# Substitutions in an antibody Fv against a stress-response A/B barrel protein

The target is a stress-response A/B barrel domain-containing protein from Erysipelotrichaceae, possibly a single domain of it.

Target sequence: MIRHVVMWKLKEGVKVESIFPAFKQYLEETAMQMPGVKIDQLSAYPLTTSNMDMILVSTFSDEKQLANYQNHPTHQQATALLKGNVETRSCMDYEINIR

Starting Fv, numbered sequentially along each chain: VH: QVQLQQPGADLVRPGVSVKLSCKASGYTLTDYPMNWVKQRPGQGLEWIGMIKTDSGETRLSQKFKDKATLTVDKSSSTAYMQLSSPTSEDSAVYYCARTELGQPGFGYWGQGTLVTVSA VL: DIVLTQSPASLTVSLGQRATISCRASKSDISGLISLMEWYQQKPGQPPKLLIYRTSKLDSGIPARFSGSGSRTDFTLTINPVEADDVATYYCQQYQGLQYTFGGGTKLEIK

All structures and binding outcomes here are computed predictions, not experimental measurements.

## Step 1: Heavy-chain 54, light-chain 30 and 98

Heavy-chain D54→Y, light-chain I30→L and light-chain L98→P together score far below the starting design. Originally, D54 hydrogen-bonds to the target's G36 backbone, I30 rests against target A22 and Y26, and L98 makes a backbone hydrogen bond to target E29. Proline has no backbone NH to donate, which could matter, but the variant cannot be placed reliably and the cause stays open. The start remains the running best.

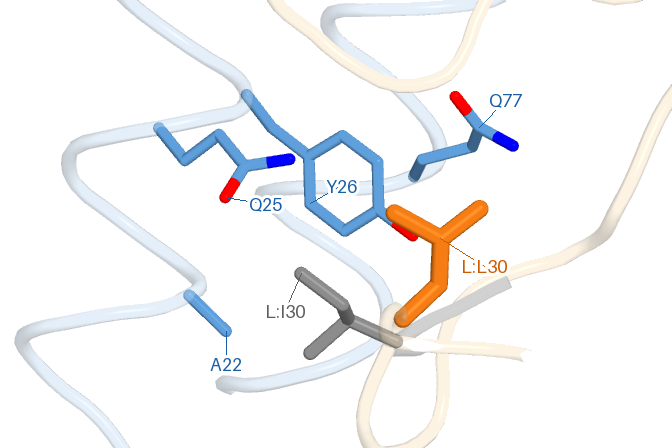
Light-chain I30→L laid onto the earlier pose near target A22, Q25, Y26 and Q77, with the old side chain gray, the new one orange and target residues blue. Here and below, any dashes link polar atoms that lie close in one sampled model; the description keeps to bonds found in a majority of the models.

## Step 2: Heavy-chain 102, light-chain 98

With heavy-chain G102→N and light-chain L98→F, the design is more likely to bind, by the model. In CDR-L3, F98 keeps leucine's contacts with target E29 and M32 and extends to E28, so the broad ring plausibly covers more of that helix. N102, like the glycine, only grazes target H72 and P73. Neither substitution is tested alone, and both enter the running best.

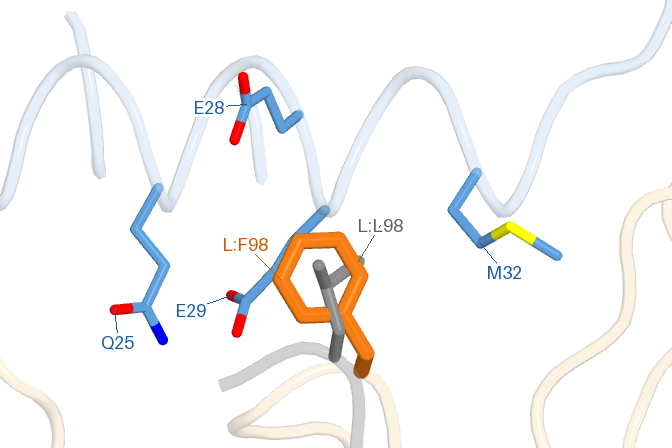
Light-chain L98→F beside target Q25, E28, E29 and M32.

## Step 3: Heavy-chain 54 and 102, light-chain 54

Heavy-chain D54→S, heavy-chain N102→H and light-chain R54→Y score level with the running best, which is kept. S54 trades a hydrogen bond to the target's G36 backbone for one to P35, and H102 stays peripheral. Light-chain Y54 reproduces arginine's contact with target P73 and its hydrogen bond to Q76. Each new side chain seems to do much the same job as the old.

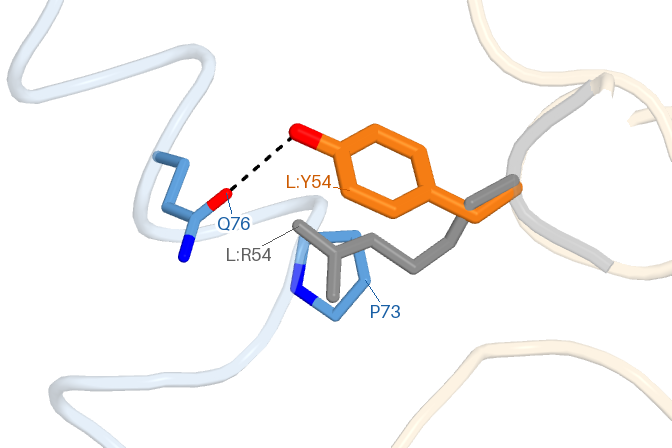
Light-chain R54→Y beside target P73 and Q76.

## Step 4: Light-chain 31 and 34

Light-chain S31→W and I34→W, both in CDR-L1, score below the running best and are dropped. W34 retains isoleucine's contacts with target Q76, Q77 and A80. W31 lies against target A22 and Y26 but gives up serine's backbone bond to Y26 and contact with L81. Neighboring light-chain I30 also loses target Q25 and Y26, suggesting that the added bulk displaces the loop.

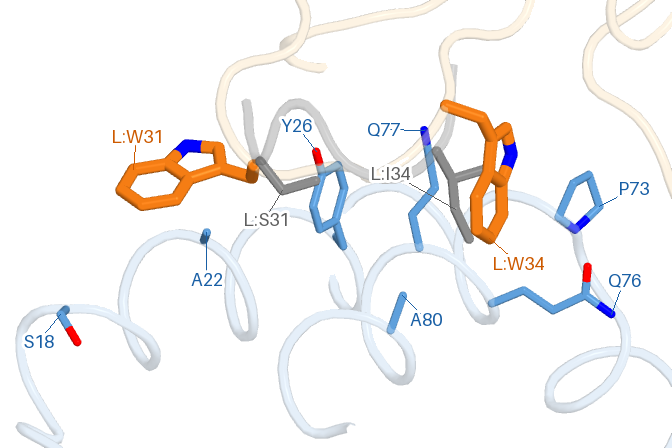
Light-chain I34→W and S31→W among target S18, A22, Y26, P73, Q76, Q77 and A80.

## Step 5: Heavy-chain 57, light-chain 30

The pair heavy-chain E57→Y and light-chain I30→Y makes the design much less likely to bind, by the model. Y57 still meets target M32, while Y30 keeps isoleucine's contacts and adds a hydrogen bond to target Q25. Heavy-chain P33 loses target P35, but that hardly explains so large a fall. Neither tyrosine is kept.

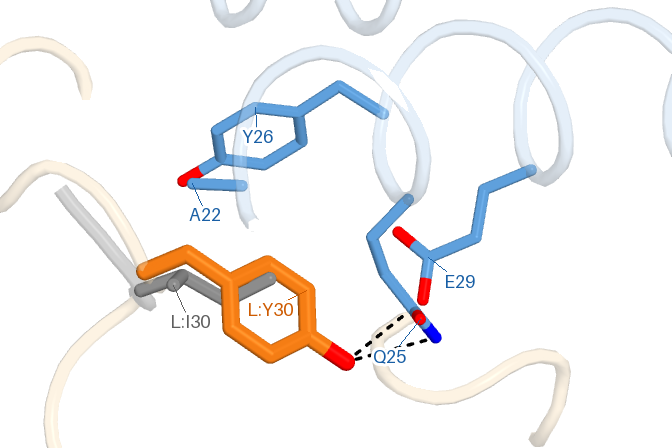
Light-chain I30→Y beside target A22, Q25, Y26 and E29.

## Step 6: Heavy-chain 52 and 103, light-chain 95

Combining heavy-chain K52→L, heavy-chain Q103→V and light-chain Y95→Q scores far below the running best, so all are discarded. In CDR-H2, K52 hydrogen-bonds to the backbone of target A31 and V37 near a helix end, where exposed carbonyls suit a positive amine. Leucine touches target M34 and P35 but cannot make those bonds. Q95 bonds to target Q33 yet loses tyrosine's hold on E29. Either loss could matter, while position 103 has little contact to give up.

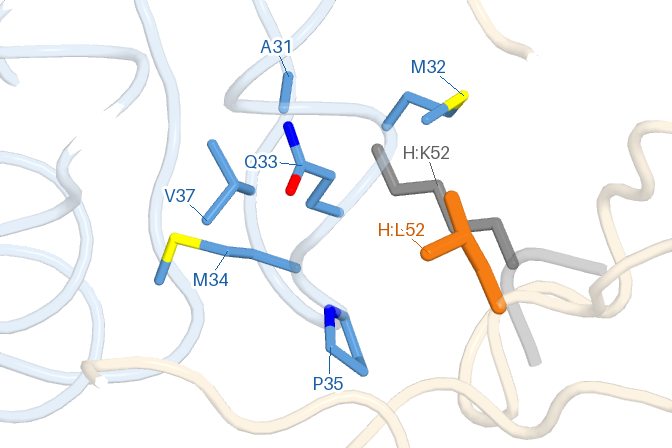
Heavy-chain K52→L beside target A31, M32, Q33, M34, P35 and V37.

## Step 7: Heavy-chain 52, light-chain 29 and 98

Heavy-chain K52→W, light-chain D29→M and light-chain F98→H leave the design far less likely to bind, by the model, and are set aside. They remove the lysine amine, the aspartate that hydrogen-bonds to target Y26, and the phenyl ring over target E28, E29 and M32. No dependable bound structure emerges to show which matters.

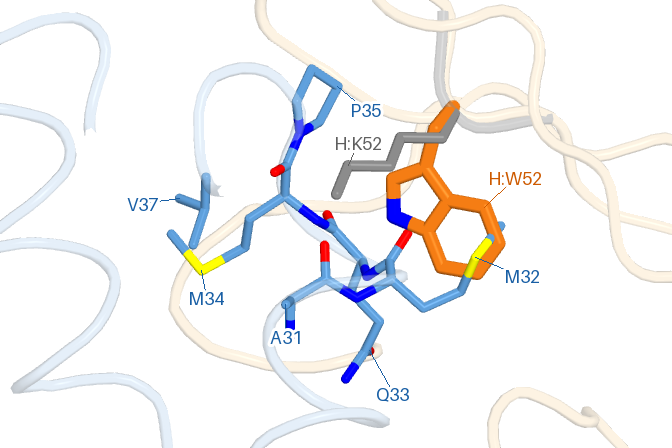
Heavy-chain K52→W laid onto the earlier pose near target A31, M32, Q33, M34, P35 and V37.

## Step 8: Heavy-chain 54 and 57, light-chain 34

A variant carrying heavy-chain D54→N, heavy-chain E57→W and light-chain I34→S scores far below the running best, which stands. It loses negative charges beside target P35 and M32 and shrinks the side chain lying along target Q76, Q77 and A80. Its placement is too uncertain to read new contacts, though step 3 suggests that the charge of D54 is dispensable.

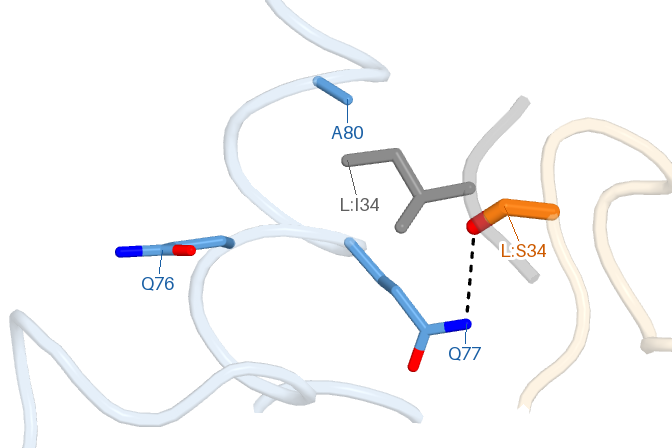
Light-chain I34→S near target Q76, Q77 and A80.

## Step 9: Light-chain 31 and 98

After light-chain S31→A and F98→I, the design is less likely to bind, by the model, and neither is retained. A31 preserves serine's backbone bond to target Y26. I98 still reaches target E28, E29 and M32 but loses the backbone bond to E29, and light-chain I30 loses its own to target Y26. Covering the same residues may not suffice if the backbone shifts.

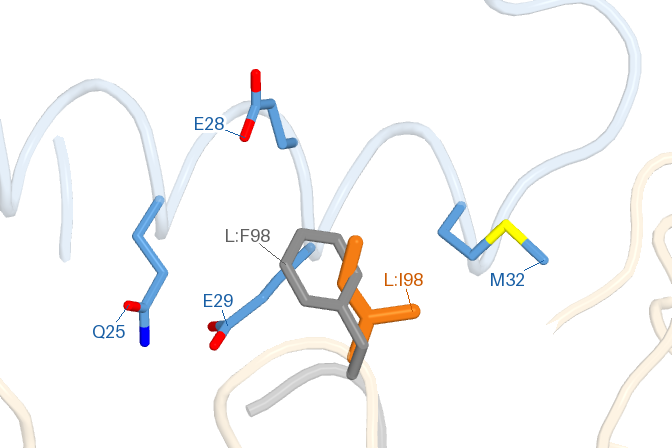
Light-chain F98→I beside target Q25, E28, E29 and M32.

## Step 10: Heavy-chain 54, light-chain 54 and 95

Heavy-chain D54→Y, light-chain R54→V and light-chain Y95→H score far below the running best and go no further. Heavy-chain Y54 loses aspartate's hold on target P35 and G36. V54 keeps target P73 but cannot hydrogen-bond to Q76. H95 merely brushes target E29 and Q33, where tyrosine sat firmly, and light-chain Y100 loses its bond to Q33. The damage may well be shared.

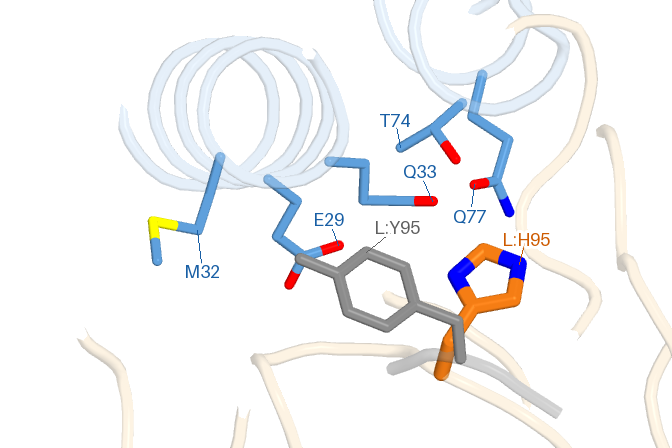
Light-chain Y95→H near target E29, M32, Q33, T74 and Q77.

## Step 11: Heavy-chain 50, 52 and 100

With heavy-chain M50→Y, K52→V and E100→N, binding is much less likely, by the model, and the running best is unchanged. M50 and K52 both lie against target M32 beforehand, whereas E100 has no lasting contact. The variant has no trustworthy placement, but valine cannot supply lysine's hydrogen bonds, and tyrosine might crowd M32.

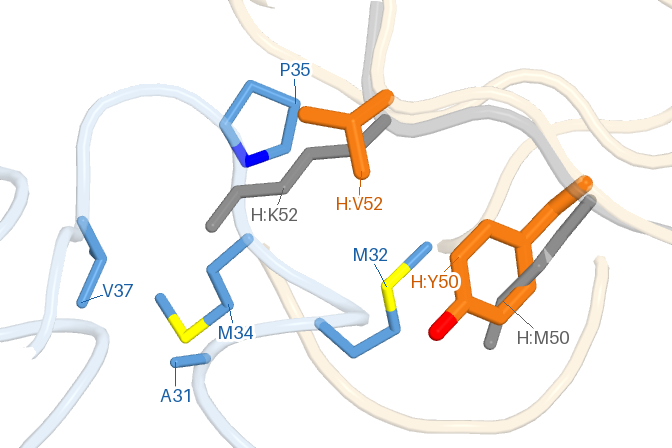
Heavy-chain K52→V and M50→Y laid onto the earlier pose near target A31, M32, M34, P35 and V37.

## Step 12: Heavy-chain 33, light-chain 33 and 95

Heavy-chain P33→V, light-chain L33→V and light-chain Y95→F together score above the running best. In CDR-H1, V33 adds target M34 to proline's contacts with Q33 and P35. Light-chain V33 keeps target A80 but releases L81. F95 stays against target E29 and Q33 without tyrosine's hydrogen bond, suggesting that the ring matters more than its hydroxyl. All three carry forward, with the credit unassigned.

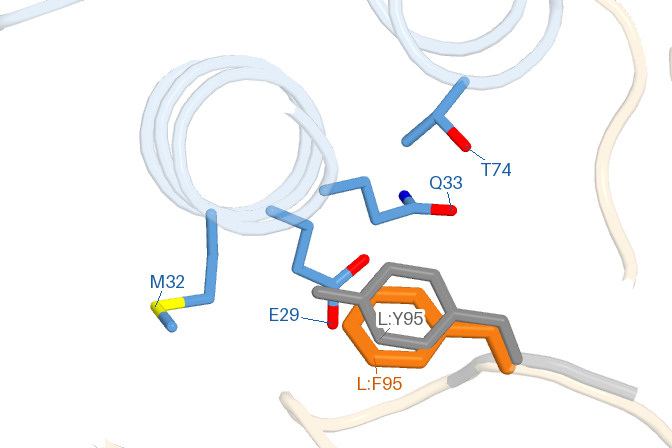
Light-chain Y95→F beside target E29, M32, Q33 and T74.

## Step 13: Heavy-chain 104, light-chain 35

The model finds heavy-chain P104→L with light-chain S35→G about as likely to bind as the running best, which is retained. In CDR-H3, leucine extends proline's contact with target P73 to Q33 and H72. Position 35 stays clear of the target. Heavy-chain V33 and K52 both lose their links to target M34, perhaps offsetting the wider coverage.

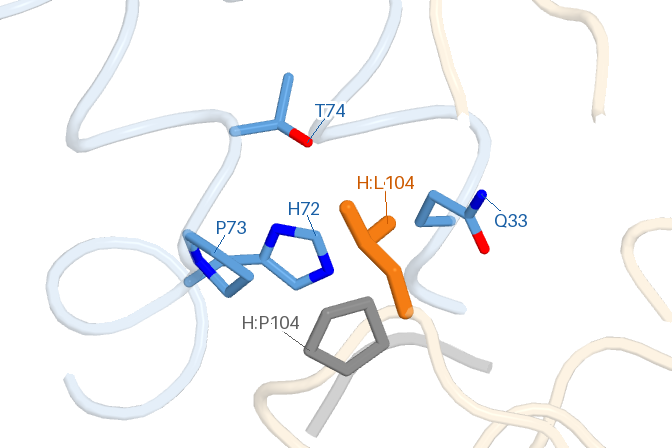
Heavy-chain P104→L beside target Q33, H72, P73 and T74.

## Step 14: Light-chain 36 and 95

Light-chain L36→N and F95→L score far below the running best and are rejected. L36 fits against target P73 and Q77, which the more polar asparagine only skims. L95 keeps target Q33 but loses E29. As with glutamine and histidine at 95, the lack of a six-membered aromatic ring coincides with a weaker hold on E29, though the change at 36 could matter as much.

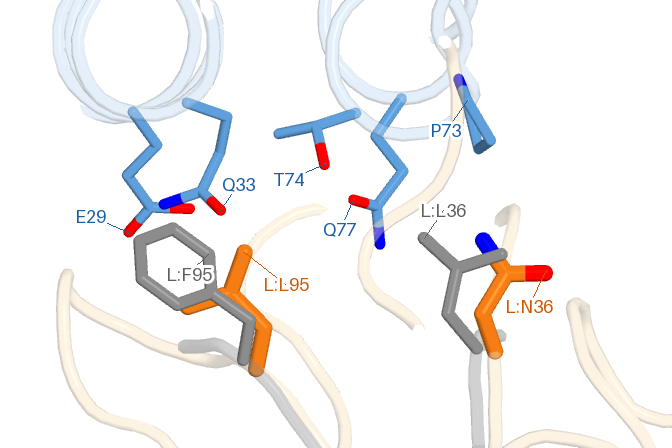
Light-chain F95→L and L36→N near target E29, Q33, P73, T74 and Q77.

## Step 15: Heavy-chain 101, light-chain 97

Heavy-chain L101→K and light-chain G97→K score on a par with the running best and are not adopted. Position 101 remains at the fringe, near target M34, Q65 and N68. K97 keeps glycine's hydrogen bond to target E29, which uses the binder's backbone and so probably depends little on the side chain.

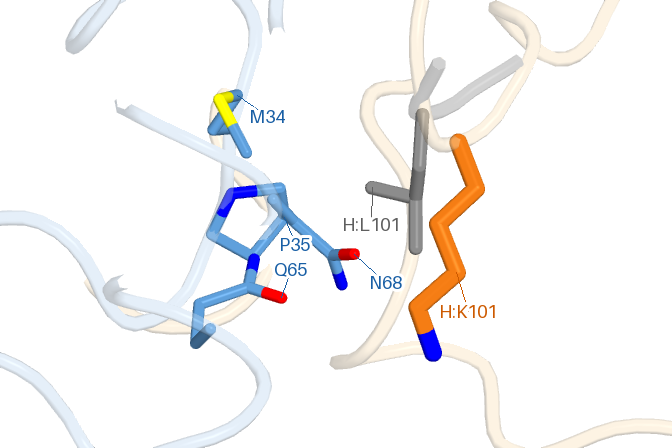
Heavy-chain L101→K near target M34, P35, Q65 and N68.

## Step 16: Heavy-chain 100 and 104, light-chain 96

With heavy-chain E100→R, heavy-chain P104→L and light-chain Q96→R, the design is more likely to bind, by the model, and becomes the running best. L104 again spans target Q33, H72 and P73, and heavy-chain N102 now meets target N71. Light-chain I30 moves from target Y26 to L81. R100 has no lasting target contact, and R96, like the glutamine, only grazes target E29. Since P104→L brings no gain in step 13, the arginines may contribute through loop shape or attraction to acidic target residues, but the contacts do not establish this.

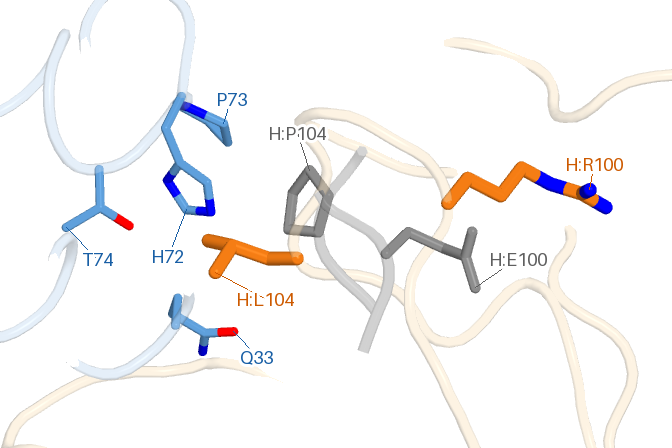
Heavy-chain P104→L and E100→R with target Q33, H72, P73 and T74.

## Step 17: Heavy-chain 32 and 53

Heavy-chain Y32→I and T53→M leave the predicted chance of binding about the same, and the running best stays. Both original residues only skirt target P35. I32 does likewise, while M53 makes no lasting contact. Elsewhere, contacts with target M34 appear as others with M32, Q33 and P35 disappear, apparently an even exchange.

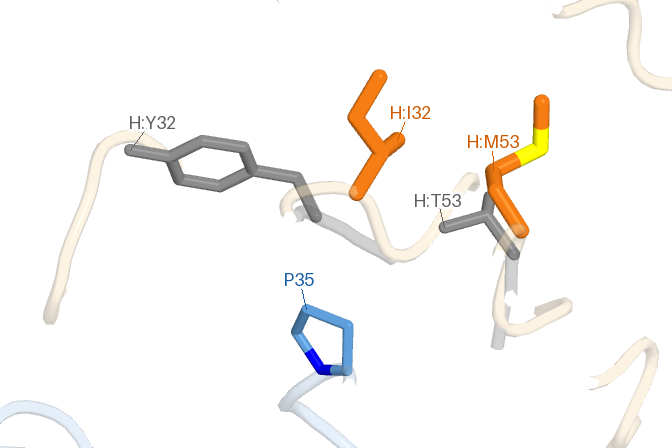
Heavy-chain Y32→I and T53→M near target P35.

## Step 18: Heavy-chain 58, light-chain 29 and 97

Heavy-chain T58→R, light-chain D29→S and light-chain G97→E score roughly even with the running best and are not taken up. R58, like threonine, is marginal to target M32. S29 loses the hydrogen bond to target Y26 at no evident net cost. E97 keeps the backbone bond to target E29, so this position appears to accept either charge.

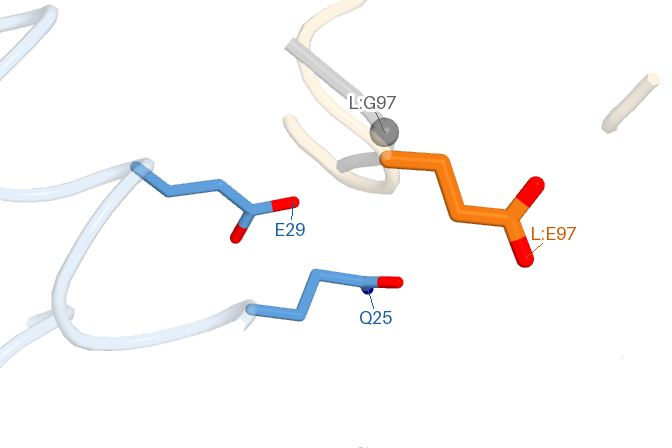
Light-chain G97→E beside target Q25 and E29.

## What the predictions favor

The best design comes from step 16, scores far above the start and has a confidently predicted interface. It carries heavy-chain P33→V, E100→R, G102→N and P104→L, and light-chain L33→V, Y95→F, Q96→R and L98→F.

Final sequence: VH: QVQLQQPGADLVRPGVSVKLSCKASGYTLTDYVMNWVKQRPGQGLEWIGMIKTDSGETRLSQKFKDKATLTVDKSSSTAYMQLSSPTSEDSAVYYCARTRLNQLGFGYWGQGTLVTVSA VL: DIVLTQSPASLTVSLGQRATISCRASKSDISGVISLMEWYQQKPGQPPKLLIYRTSKLDSGIPARFSGSGSRTDFTLTINPVEADDVATYYCQQFRGFQYTFGGGTKLEIK

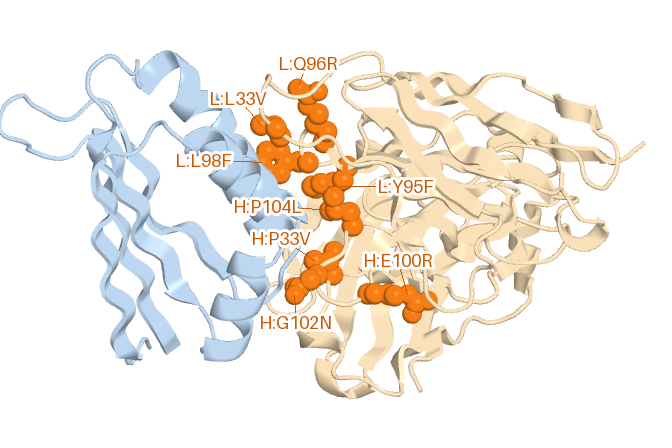
The final complex, with the target pale blue, the binder pale orange and side chains that differ from the start as orange spheres.

Most substitutions are tested in groups, so these preferences are inferences. Along the target helix bearing E28, E29, M32 and Q33, the predictions favor phenylalanine at light-chain 95 and 98, backbone hydrogen bonds from light-chain 97 and 98 to E29, and light-chain Y100 bonded to Q33. At that helix's end, they favor heavy-chain K52 bonding to the target's A31 and V37 backbone, with aspartate or serine at heavy-chain 54 beside target P35. Heavy-chain M50, E57 and R59 surround target M32, and heavy-chain V33 meets target Q33 and P35.

Across target Y26 and the stretch from H72 to L81, aliphatic side chains of modest size fare well: light-chain I30, V33, I34 and L36, and heavy-chain L104. Light-chain 54 accepts arginine or tyrosine against target P73, and light-chain 97 and heavy-chain 32, 53, 58 and 101 appear tolerant.

The predictions argue against replacing heavy-chain K52 with a hydrophobic residue, giving up the six-membered rings at light-chain 95 and 98, or making light-chain 34 or 36 small and polar. They also disfavor bulky aromatics at heavy-chain 50, 54 and 57 or light-chain 30, 31 and 34, even where the contacts look intact.